# Mutating a minibinder against a Deinococcus McjB domain protein

The target was the microcin J25-processing protein McjB C-terminal domain-containing protein from Deinococcus.

Target sequence: MARARVIELRRVKGVCVALPVAWRVRRALHRDPDLPQLLRSLERGPSTRCACDPRELAWTARAALHVLGVRDRGCVPAAMTLYALLSRQGKAATYVSGVRRLNGELDGHAWVEILGVPVAEGNLSGFREQFRFDNSHSA

Starting minibinder: MKELVEGGGGRYFYNEDDGSFVVRKGKLNVENPEVTESSFKNVPKKHLKRGIEILTQDLILMQYMKVSEKKLKKLQKVLDILIKVYDNQ

Predicted complex (target, then binder):
Amino acid sequence: MARARVIELRRVKGVCVALPVAWRVRRALHRDPDLPQLLRSLERGPSTRCACDPRELAWTARAALHVLGVRDRGCVPAAMTLYALLSRQGKAATYVSGVRRLNGELDGHAWVEILGVPVAEGNLSGFREQFRFDNSHSA
Amino acid sequence: MKELVEGGGGRYFYNEDDGSFVVRKGKLNVENPEVTESSFKNVPKKHLKRGIEILTQDLILMQYMKVSEKKLKKLQKVLDILIKVYDNQ
């Protein structure tokens, strides 16, 4: 009982911190942003101390976006939100985007890597990386 | 200066004088030439790469915003051309 309540409070606190970040990301994306400038600006702000596992933090980013009505194919706002949350915890994070050929057409995707390892992603085979942006905590 | 593609709420241009890609919003008397591989023949590799980075992000945003299929395919065509020119240098 007490352990389940502590987990619920941690998740609620995490989402509460993520909501302003997700909202800012969504709003900024509708304004045709300068991408490096936006990513750099997302690094500063309030941090949650409750999420240590990157996969849980990725879930938190997605949950916040879901609350804001972003429910399908939101890989850019999700990746940017995760990038911001990791950065604000002082952790290394890299925003990555790339293209693959799907049925003869270019298909784009964005994700976050920690030390070269994609976080909470399925199969990325076939993607050619085109853009990479390391946060200030990356070596 | 050449217009590359209309996408993401603006028009993309290559500035031959300083080698940059420029995005303009709103309409001024701007020529809209057809874009081919020869459009980028003398573009430095560094500037091709910057253009590819910009258009890749715009592609993903257009997919997210569910913009018209015509605009999406036009951006896909230009991005494909940039990648081909980049790879051949």
């Amino acid at each position: 009982m007490a352990r389940a309540r502590v987990i619920e409070l941690r998740r609620v606190k995490g989402v509460c911190v993520a909501l302003p970040v997700a909202w800012r990301v969504r709003r900024a994306l509708h304004r045709d942003p300068d991408l490096p400038q936006l990513l750099r600006s997302l690094e500063r702000g309030p941090s949650t101390r409750c999420a240590c596992d990157p996969r849980e933090l990725a879930w938190t980013a997605r949950a916040a976006l879901h609350v804001l009505g972003v429910r399908d194919r939101g890989c850019v706002p999700a990746a940017m939100t995760l990038y911001a949350l990791l950065s604000r915890q002082g952790k290394a994070a890299t925003y990555v985007s790339g293209v693959r050929r799907l049925n003869g057409e270019l298909d784009g995707h964005a994700w976050v890597e920690i030390l070269g390892v994609p976080v909470a992603e399925g199969n990325l085979s076939g993607f050619r990386e085109q853009f990479r942006f390391d946060n200030s905590h990356s070596a | 200066m050449k217009e590359l593609v209309e996408g993401g709420g603006g028009r993309y241009f290559y500035n031959e004088d300083d080698g940059s890609f420029v995005v303009r919003k709103g309409k001024l008397n701007v020529e809209n030439p057809e874009v081919t591989e020869s459009s980028f023949k003398n573009v430095p590799k560094k500037h091709l790469k910057r253009g590819i980075e910009i258009l890749t992000q715009d592609l993903i945003l257009m997919q997210y915003m569910k913009v018209s299929e015509k605009k999406l395919k036009k951006l896909q065509k230009v991005l494909d051309i940039l990648i081909k020119v980049y790879d051949n240098q």

All structures and outcomes described here were computed, and none was measured in an experiment.

## The binder's two helices and their surroundings

The Leu61Val+Gln63Thr+Met65His variant was predicted to bind far worse than the starting design, which remained the incumbent, or best design so far. In binder helix 1, Val61 lost leucine's contact with target Leu29. Thr63 traded hydrogen bonds to target Asp107 and Gly108 for contact with target Arg73, while His65 still met target His30. No single mutation could be blamed.

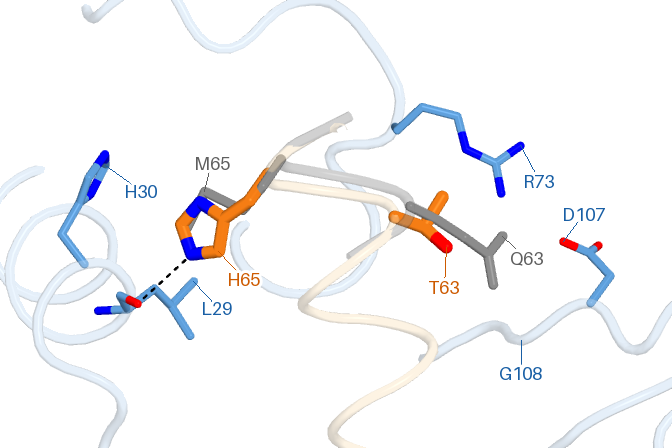
Met65His and Gln63Thr, with old side chains in gray, new ones in orange, and target Leu29, His30, Arg73, Asp107 and Gly108 in blue. Dashes in these pictures mark polar contacts in a single prediction; the text counts only contacts that most of the models share.

With Ile83Asn, in helix 2, the modelled binder held the target about as tightly as the incumbent did. Isoleucine had only grazed the target, whereas asparagine hydrogen-bonded to target Arg128 and Gln130. Such bonds may merely repay the cost of taking polar groups out of water. The mutation was not kept.

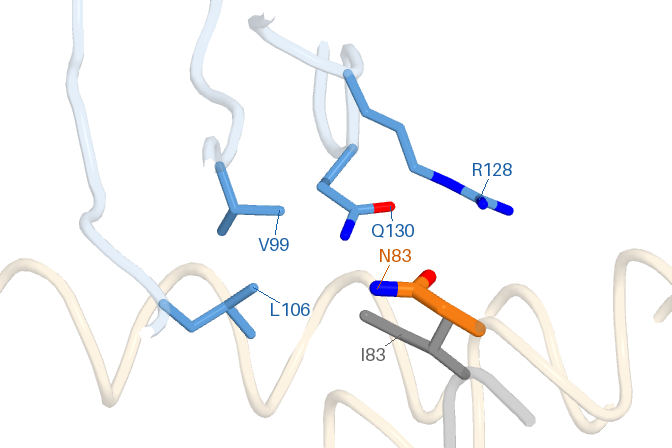
Ile83Asn beside target Val99, Leu106, Arg128 and Gln130.

After Gln57Val+Asp58Lys+Met65Thr, predicted affinity held, and the incumbent stayed. Lys58 turned a like-charge pairing with target Asp32 into a salt bridge, and Val57 reached target Val76 as well as Leu35. However, Thr65 lost target His30, and binder Lys66 lost its bridge to target Asp72. Gains and losses may have cancelled.

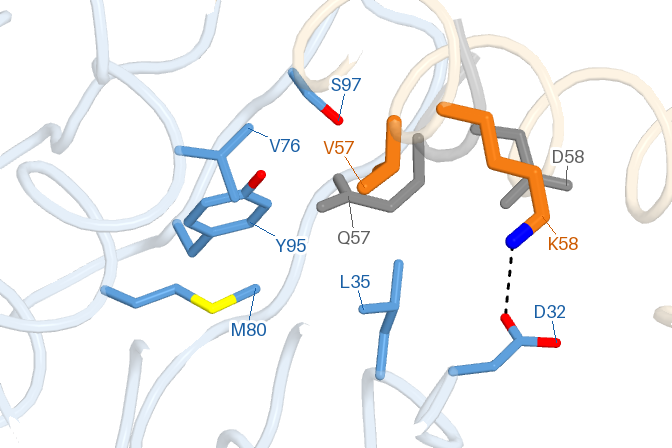
Gln57Val and Asp58Lys with target Asp32, Leu35, Val76, Tyr95 and Ser97.

The Lys46Ser+Gln63Asn+Gln76Arg variant was predicted to engage the target more strongly and became the incumbent. In helix 2, Arg76 preserved glutamine's hydrogen bond to the backbone of target Leu106 and added a salt bridge to target Glu105. Asn63 exchanged glutamine's hydrogen bonds for contact with target Arg73, and position 46 had no lasting contact before or after. The new bridge was a plausible cause, although this variant did not isolate it.

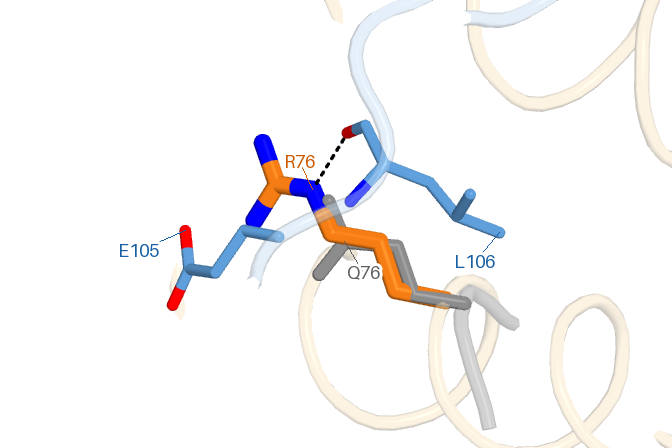
Gln76Arg beside target Glu105 and Leu106.

With Asn15Gln, the design ranked above the incumbent in predicted binding and replaced it. Neither side chain at this strand 2 position made steady contact with the target. Elsewhere, binder Gln57 and Tyr64 gained hydrogen bonds to target Ser97 and His30, respectively, while some helix 1 packing disappeared. The effect was presumably indirect.

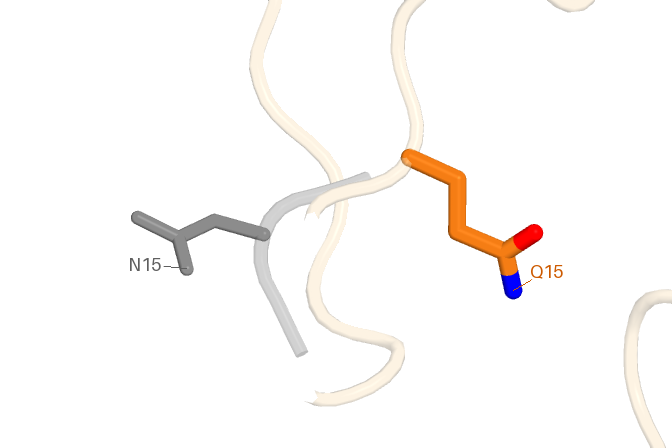
Asn15Gln, with the old binder laid onto the new pose and no target residue near enough to draw.

The computed outcome of Asn63Gln was essentially no change, so Asn63 stayed. Restoring glutamine replaced contact with target Arg73 by a hydrogen bond to the backbone of target Gly108. Either amide seemed adequate, suggesting that position 63 had not driven the earlier gain.

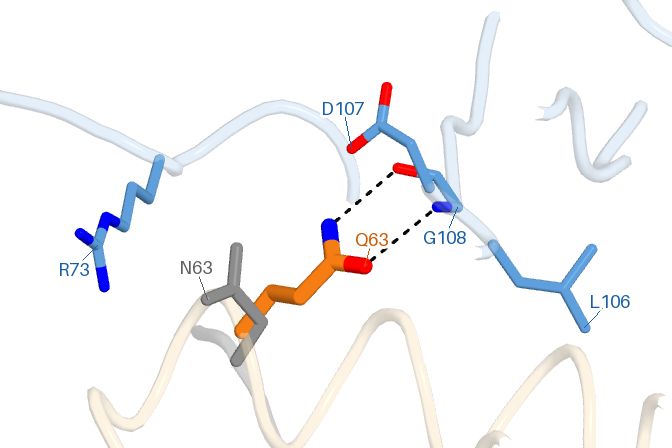
Asn63Gln near target Arg73, Leu106, Asp107 and Gly108.

## Packing along the helices

For the Leu79Thr variant, the modelled interface bound far worse, and leucine was retained. Both side chains rested against target Leu106 from helix 2, and elsewhere binder Tyr64 lost its hydrogen bond to target His30. Threonine is shorter, polar and branched near the backbone, so it probably covered the hydrophobic target leucine less well. A contact could evidently persist and still be a poorer fit.

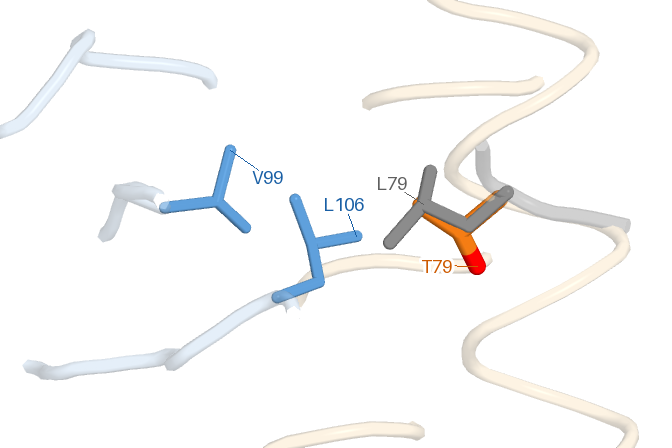
Leu79Thr beside target Val99 and Leu106.

Ile60Val was predicted to make the binder hold the target more loosely and was dropped. Valine met the same target residues from helix 1, namely Val76, Gly108 and His109, while neighbouring binder Leu61 shifted from target Val76 to Leu29. With one carbon fewer, valine probably filled the site less completely.

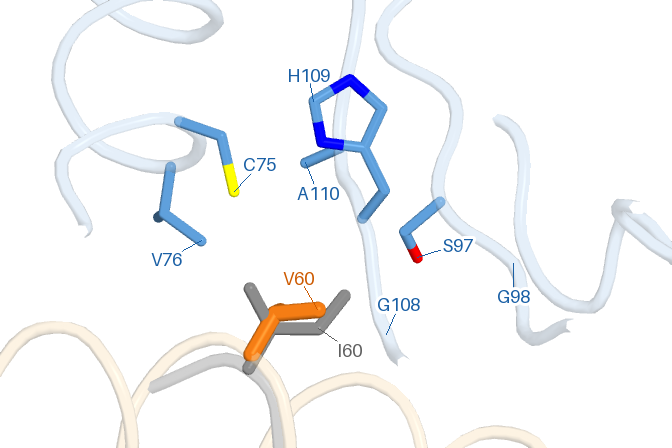
Ile60Val among target Val76, Ser97, Gly108 and His109.

As a result of Tyr64Leu, expected affinity decreased, and tyrosine stayed. Tyrosine had lain against target Leu29, His30, Val70 and Pro77 and hydrogen-bonded to that histidine, whereas leucine touched only target Gly74. The site may have wanted a side chain able to hydrogen-bond, which leucine cannot do.

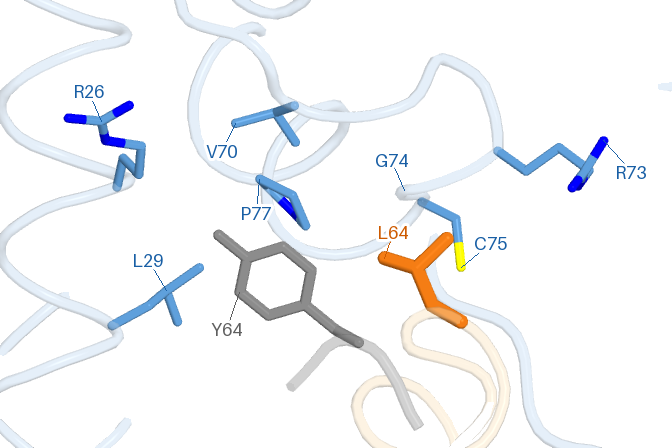
Tyr64Leu with target Leu29, Val70, Gly74 and Pro77.

## Polar and charged contacts

The Gly9Tyr+Asn63Tyr+Arg76Phe variant engaged the target far less strongly in the prediction and was discarded. Tyr9, in a binder loop, gained contacts with target Leu29, Asp32 and Pro33, and Tyr63 stayed against target Arg73. Phe76 lay on target Leu106 but formed neither arginine's salt bridge nor its backbone hydrogen bond. That loss was a likely contributor, though the other mutations could not be cleared.

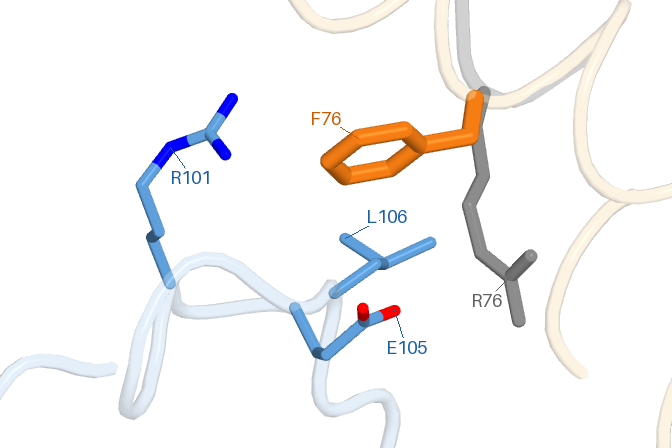
Arg76Phe beside target Arg101, Glu105 and Leu106.

With Gly9His+Thr56Gln+Asp80Trp, predicted binding ranked alongside that of the incumbent, which stayed. His9 hydrogen-bonded to the target backbone at Leu29 and Asp32. Gln56 did so at target Ser97 but lost threonine's packing with target Val99 and Gln130. Trp80 replaced a salt bridge to target Arg101 with packing against that residue and target Gly104 to Leu106. Together, these exchanges brought no net benefit.

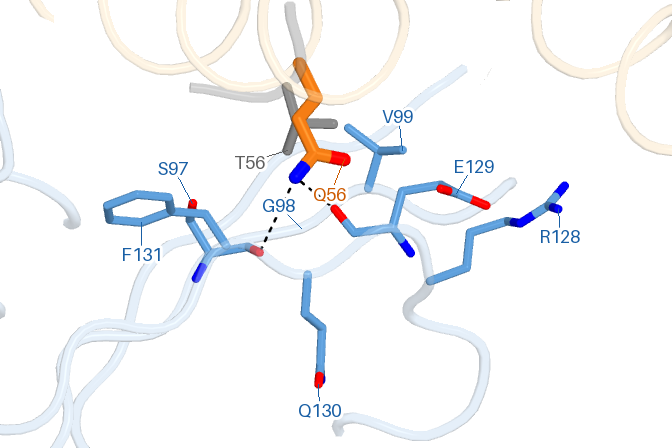
Thr56Gln near target Ser97, Gly98, Val99 and Gln130.

The outcome of Tyr64Asp for modelled engagement was no real change, and it was not adopted. Aspartate gave up the ring's broad contacts, settled against target Arg73 and Gly74, and hydrogen-bonded to the backbone of target Cys75. Set beside Tyr64Leu, this suggested that a polar anchor mattered more here than bulk alone.

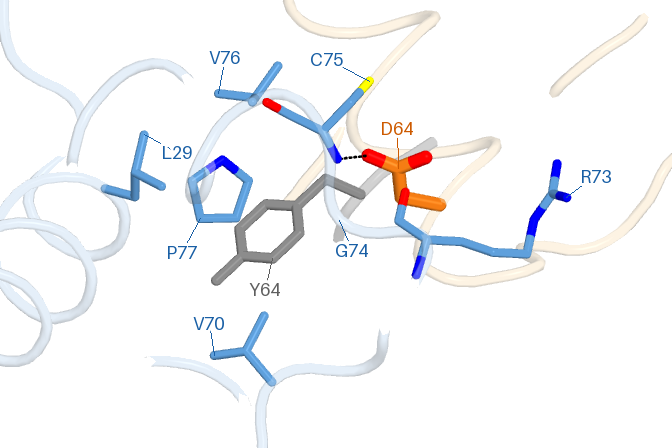
Tyr64Asp with target Leu29, Arg73, Gly74, Cys75 and Pro77.

For the Lys25Arg variant, the interface was predicted to bind no differently, so lysine remained. From strand 3, lysine had only brushed target Asp32. Arginine made fuller contact without forming a salt bridge, and exchanging one positive side chain for another apparently added little.

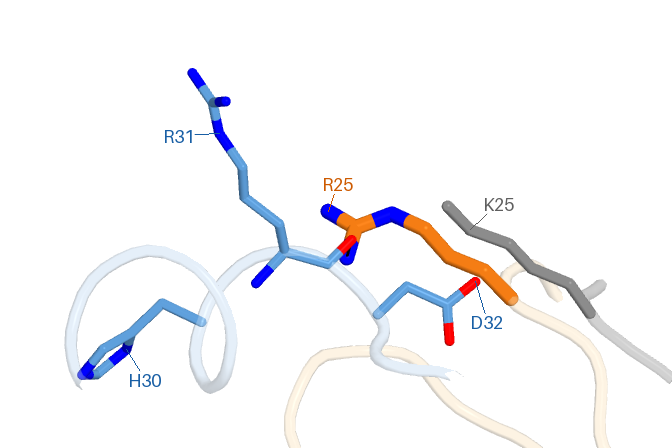
Lys25Arg beside target His30, Arg31 and Asp32.

Carrying Glu53Gln+Arg76His+Leu79Ile, the binder was expected to hold the target far more loosely, and the variant was rejected. Gln53 gained a hydrogen bond to the backbone of target Gln130. His76 and Ile79 both touched target Leu106, but arginine's salt bridge and hydrogen bond were gone. Histidine, shorter and mostly neutral, was probably a poor substitute, and the altered branching at position 79 may also have hurt.

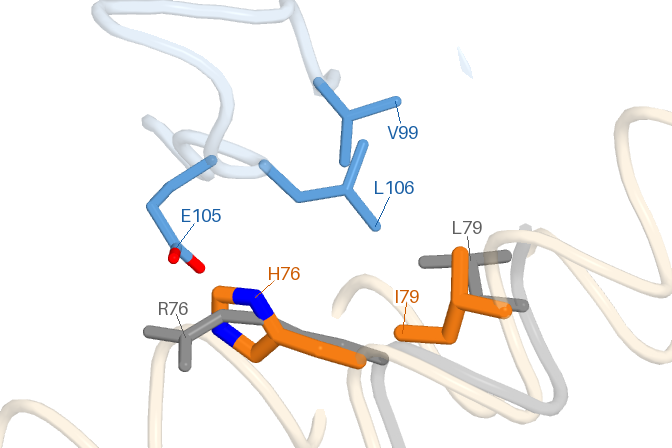
Arg76His and Leu79Ile with target Val99, Glu105 and Leu106.

## The binder's first strand

As a result of Gly7Leu, computed affinity increased, and this variant became the incumbent. Neither residue at this strand 1 position had a steady partner on the target. Binder Glu53, Thr56 and Leu59 nevertheless gained packing with target Phe131, Ser97 and Leu106, respectively. Replacing a flexible glycine may have steadied the fold, but the contacts did not establish a mechanism.

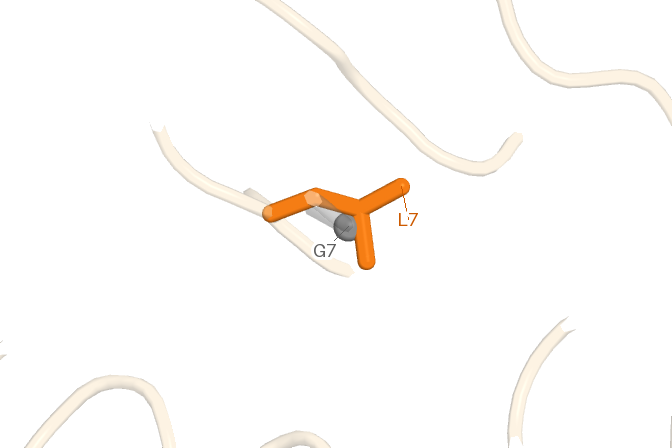
Gly7Leu, with no target residue close enough to be drawn.

## Target Leu106 and the surrounding surface

The Arg76Met variant was predicted to engage the target less strongly than the incumbent did, so arginine stayed. Methionine only skimmed target Glu105 and Leu106, losing the salt bridge and the backbone hydrogen bond. Binder Lys73 picked up a bridge to target Glu105 without making good the loss. This single mutation suggested that a long side chain was not enough and that arginine's charged, hydrogen-bonding tip mattered.

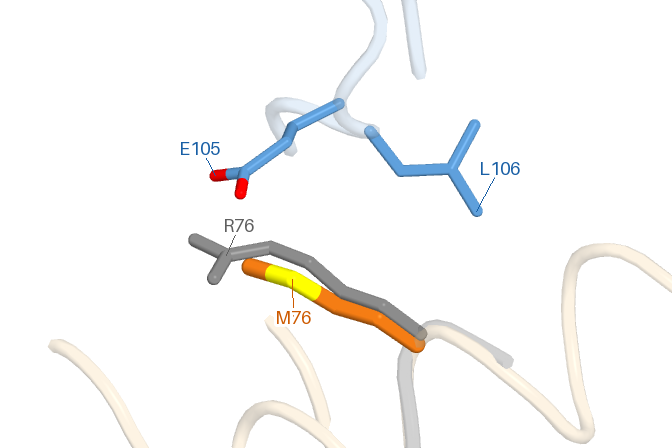
Arg76Met beside target Glu105 and Leu106.

With Tyr64Arg+Leu79Phe+Tyr86Ile, the design ranked far below the incumbent in predicted binding and was set aside. The binder could not be placed reliably on the target, so no new contacts could be interpreted. Beforehand, Tyr64 had spread over the patch around target His30, Leu79 had met target Leu106, and Tyr86 had scarcely reached target Arg128.

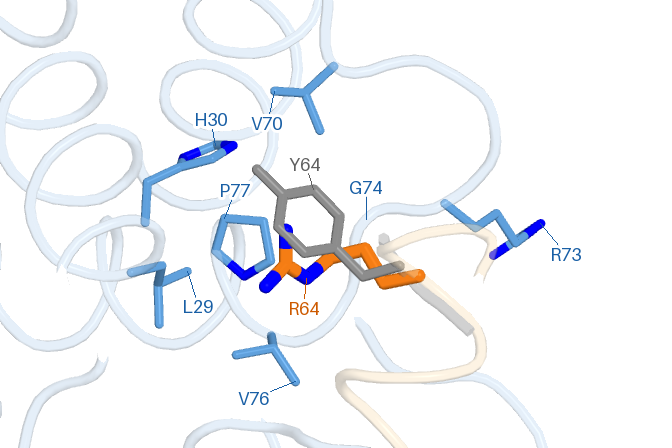
Tyr64Arg with target Leu29, His30, Val70, Arg73 and Pro77.

The predicted outcome of Ser39Leu+Arg76Ser+Asp87Glu was a large loss of engagement, and the incumbent stood. Loop position 39 remained without a steady contact, and Glu87 preserved the salt bridge to target Arg128. Ser76 hardly reached target Leu106 and made neither of arginine's polar contacts. Given Arg76Met, it was the leading suspect.

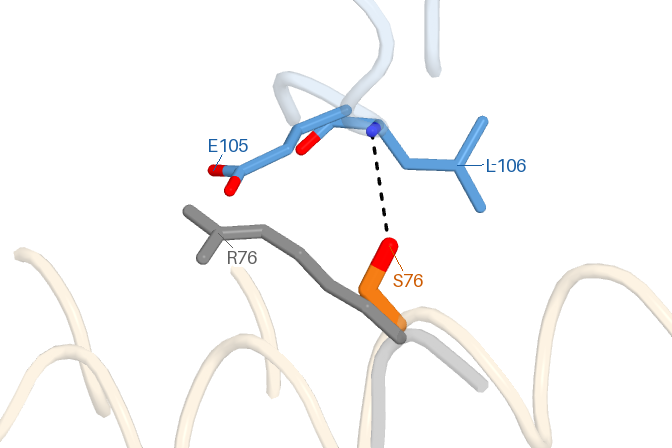
Arg76Ser beside target Glu105 and Leu106.

For the Leu59Phe+Ile60Val+Asp80Glu variant, the modelled interface bound far worse, and the mutations were not kept. Phe59 extended beyond target Leu106 to Val99, Asp107 and Gly108, while Val60 and Glu80 retained their predecessors' partners. Elsewhere, contacts from binder Glu53, Thr56 and Lys66 were lost. Ile60Val had already been unfavorable alone, and the bulky phenylalanine may additionally have shifted helix 1.

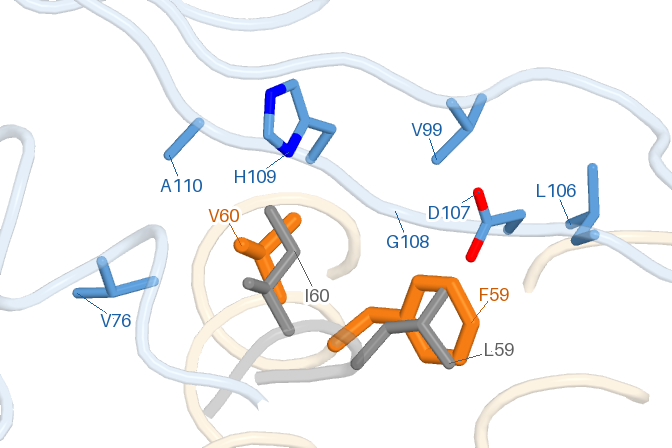
Ile60Val and Leu59Phe among target Val76, Val99, Leu106, Asp107, Gly108 and His109.

## The interface as a whole

The best design carried Gly7Leu+Asn15Gln+Lys46Ser+Gln63Asn+Gln76Arg. It was predicted to bind far better than the starting design, with a confidently modelled interface.

Final sequence: MKELVELGGGRYFYQEDDGSFVVRKGKLNVENPEVTESSFKNVPKSHLKRGIEILTQDLILMNYMKVSEKKLKKLRKVLDILIKVYDNQ

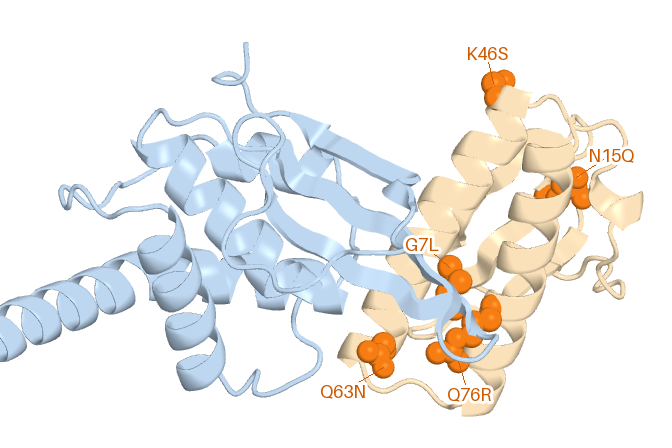
The whole final complex, with the target in pale blue, the binder in pale orange, and side chains that differ from the start as orange spheres.

On binder helix 2, the predictions favored arginine at 76, bridging to target Glu105 and hydrogen-bonding to the backbone of target Leu106, together with leucine at 79 against the Leu106 side chain. Every variant that replaced either fared worse. Binder Asp80 and Asp87 supplied salt bridges to target Arg101 and Arg128, although neither was tested alone.

On helix 1, the predictions favored isoleucine at 60, set against target Val76, Gly108 and His109, and a hydrogen-bonding side chain at 64, where tyrosine and aspartate performed alike. Position 63 accepted either asparagine or glutamine. In the binder's strands, Leu7 and Gln15 each helped without steady contact with the target.

The changes to avoid were a smaller side chain at binder position 60, a small polar one at 79, leucine at 64 and the loss of arginine at 76. Extra contacts from binder positions 9, 25, 58 and 83 brought no net predicted gain in the variants that carried them.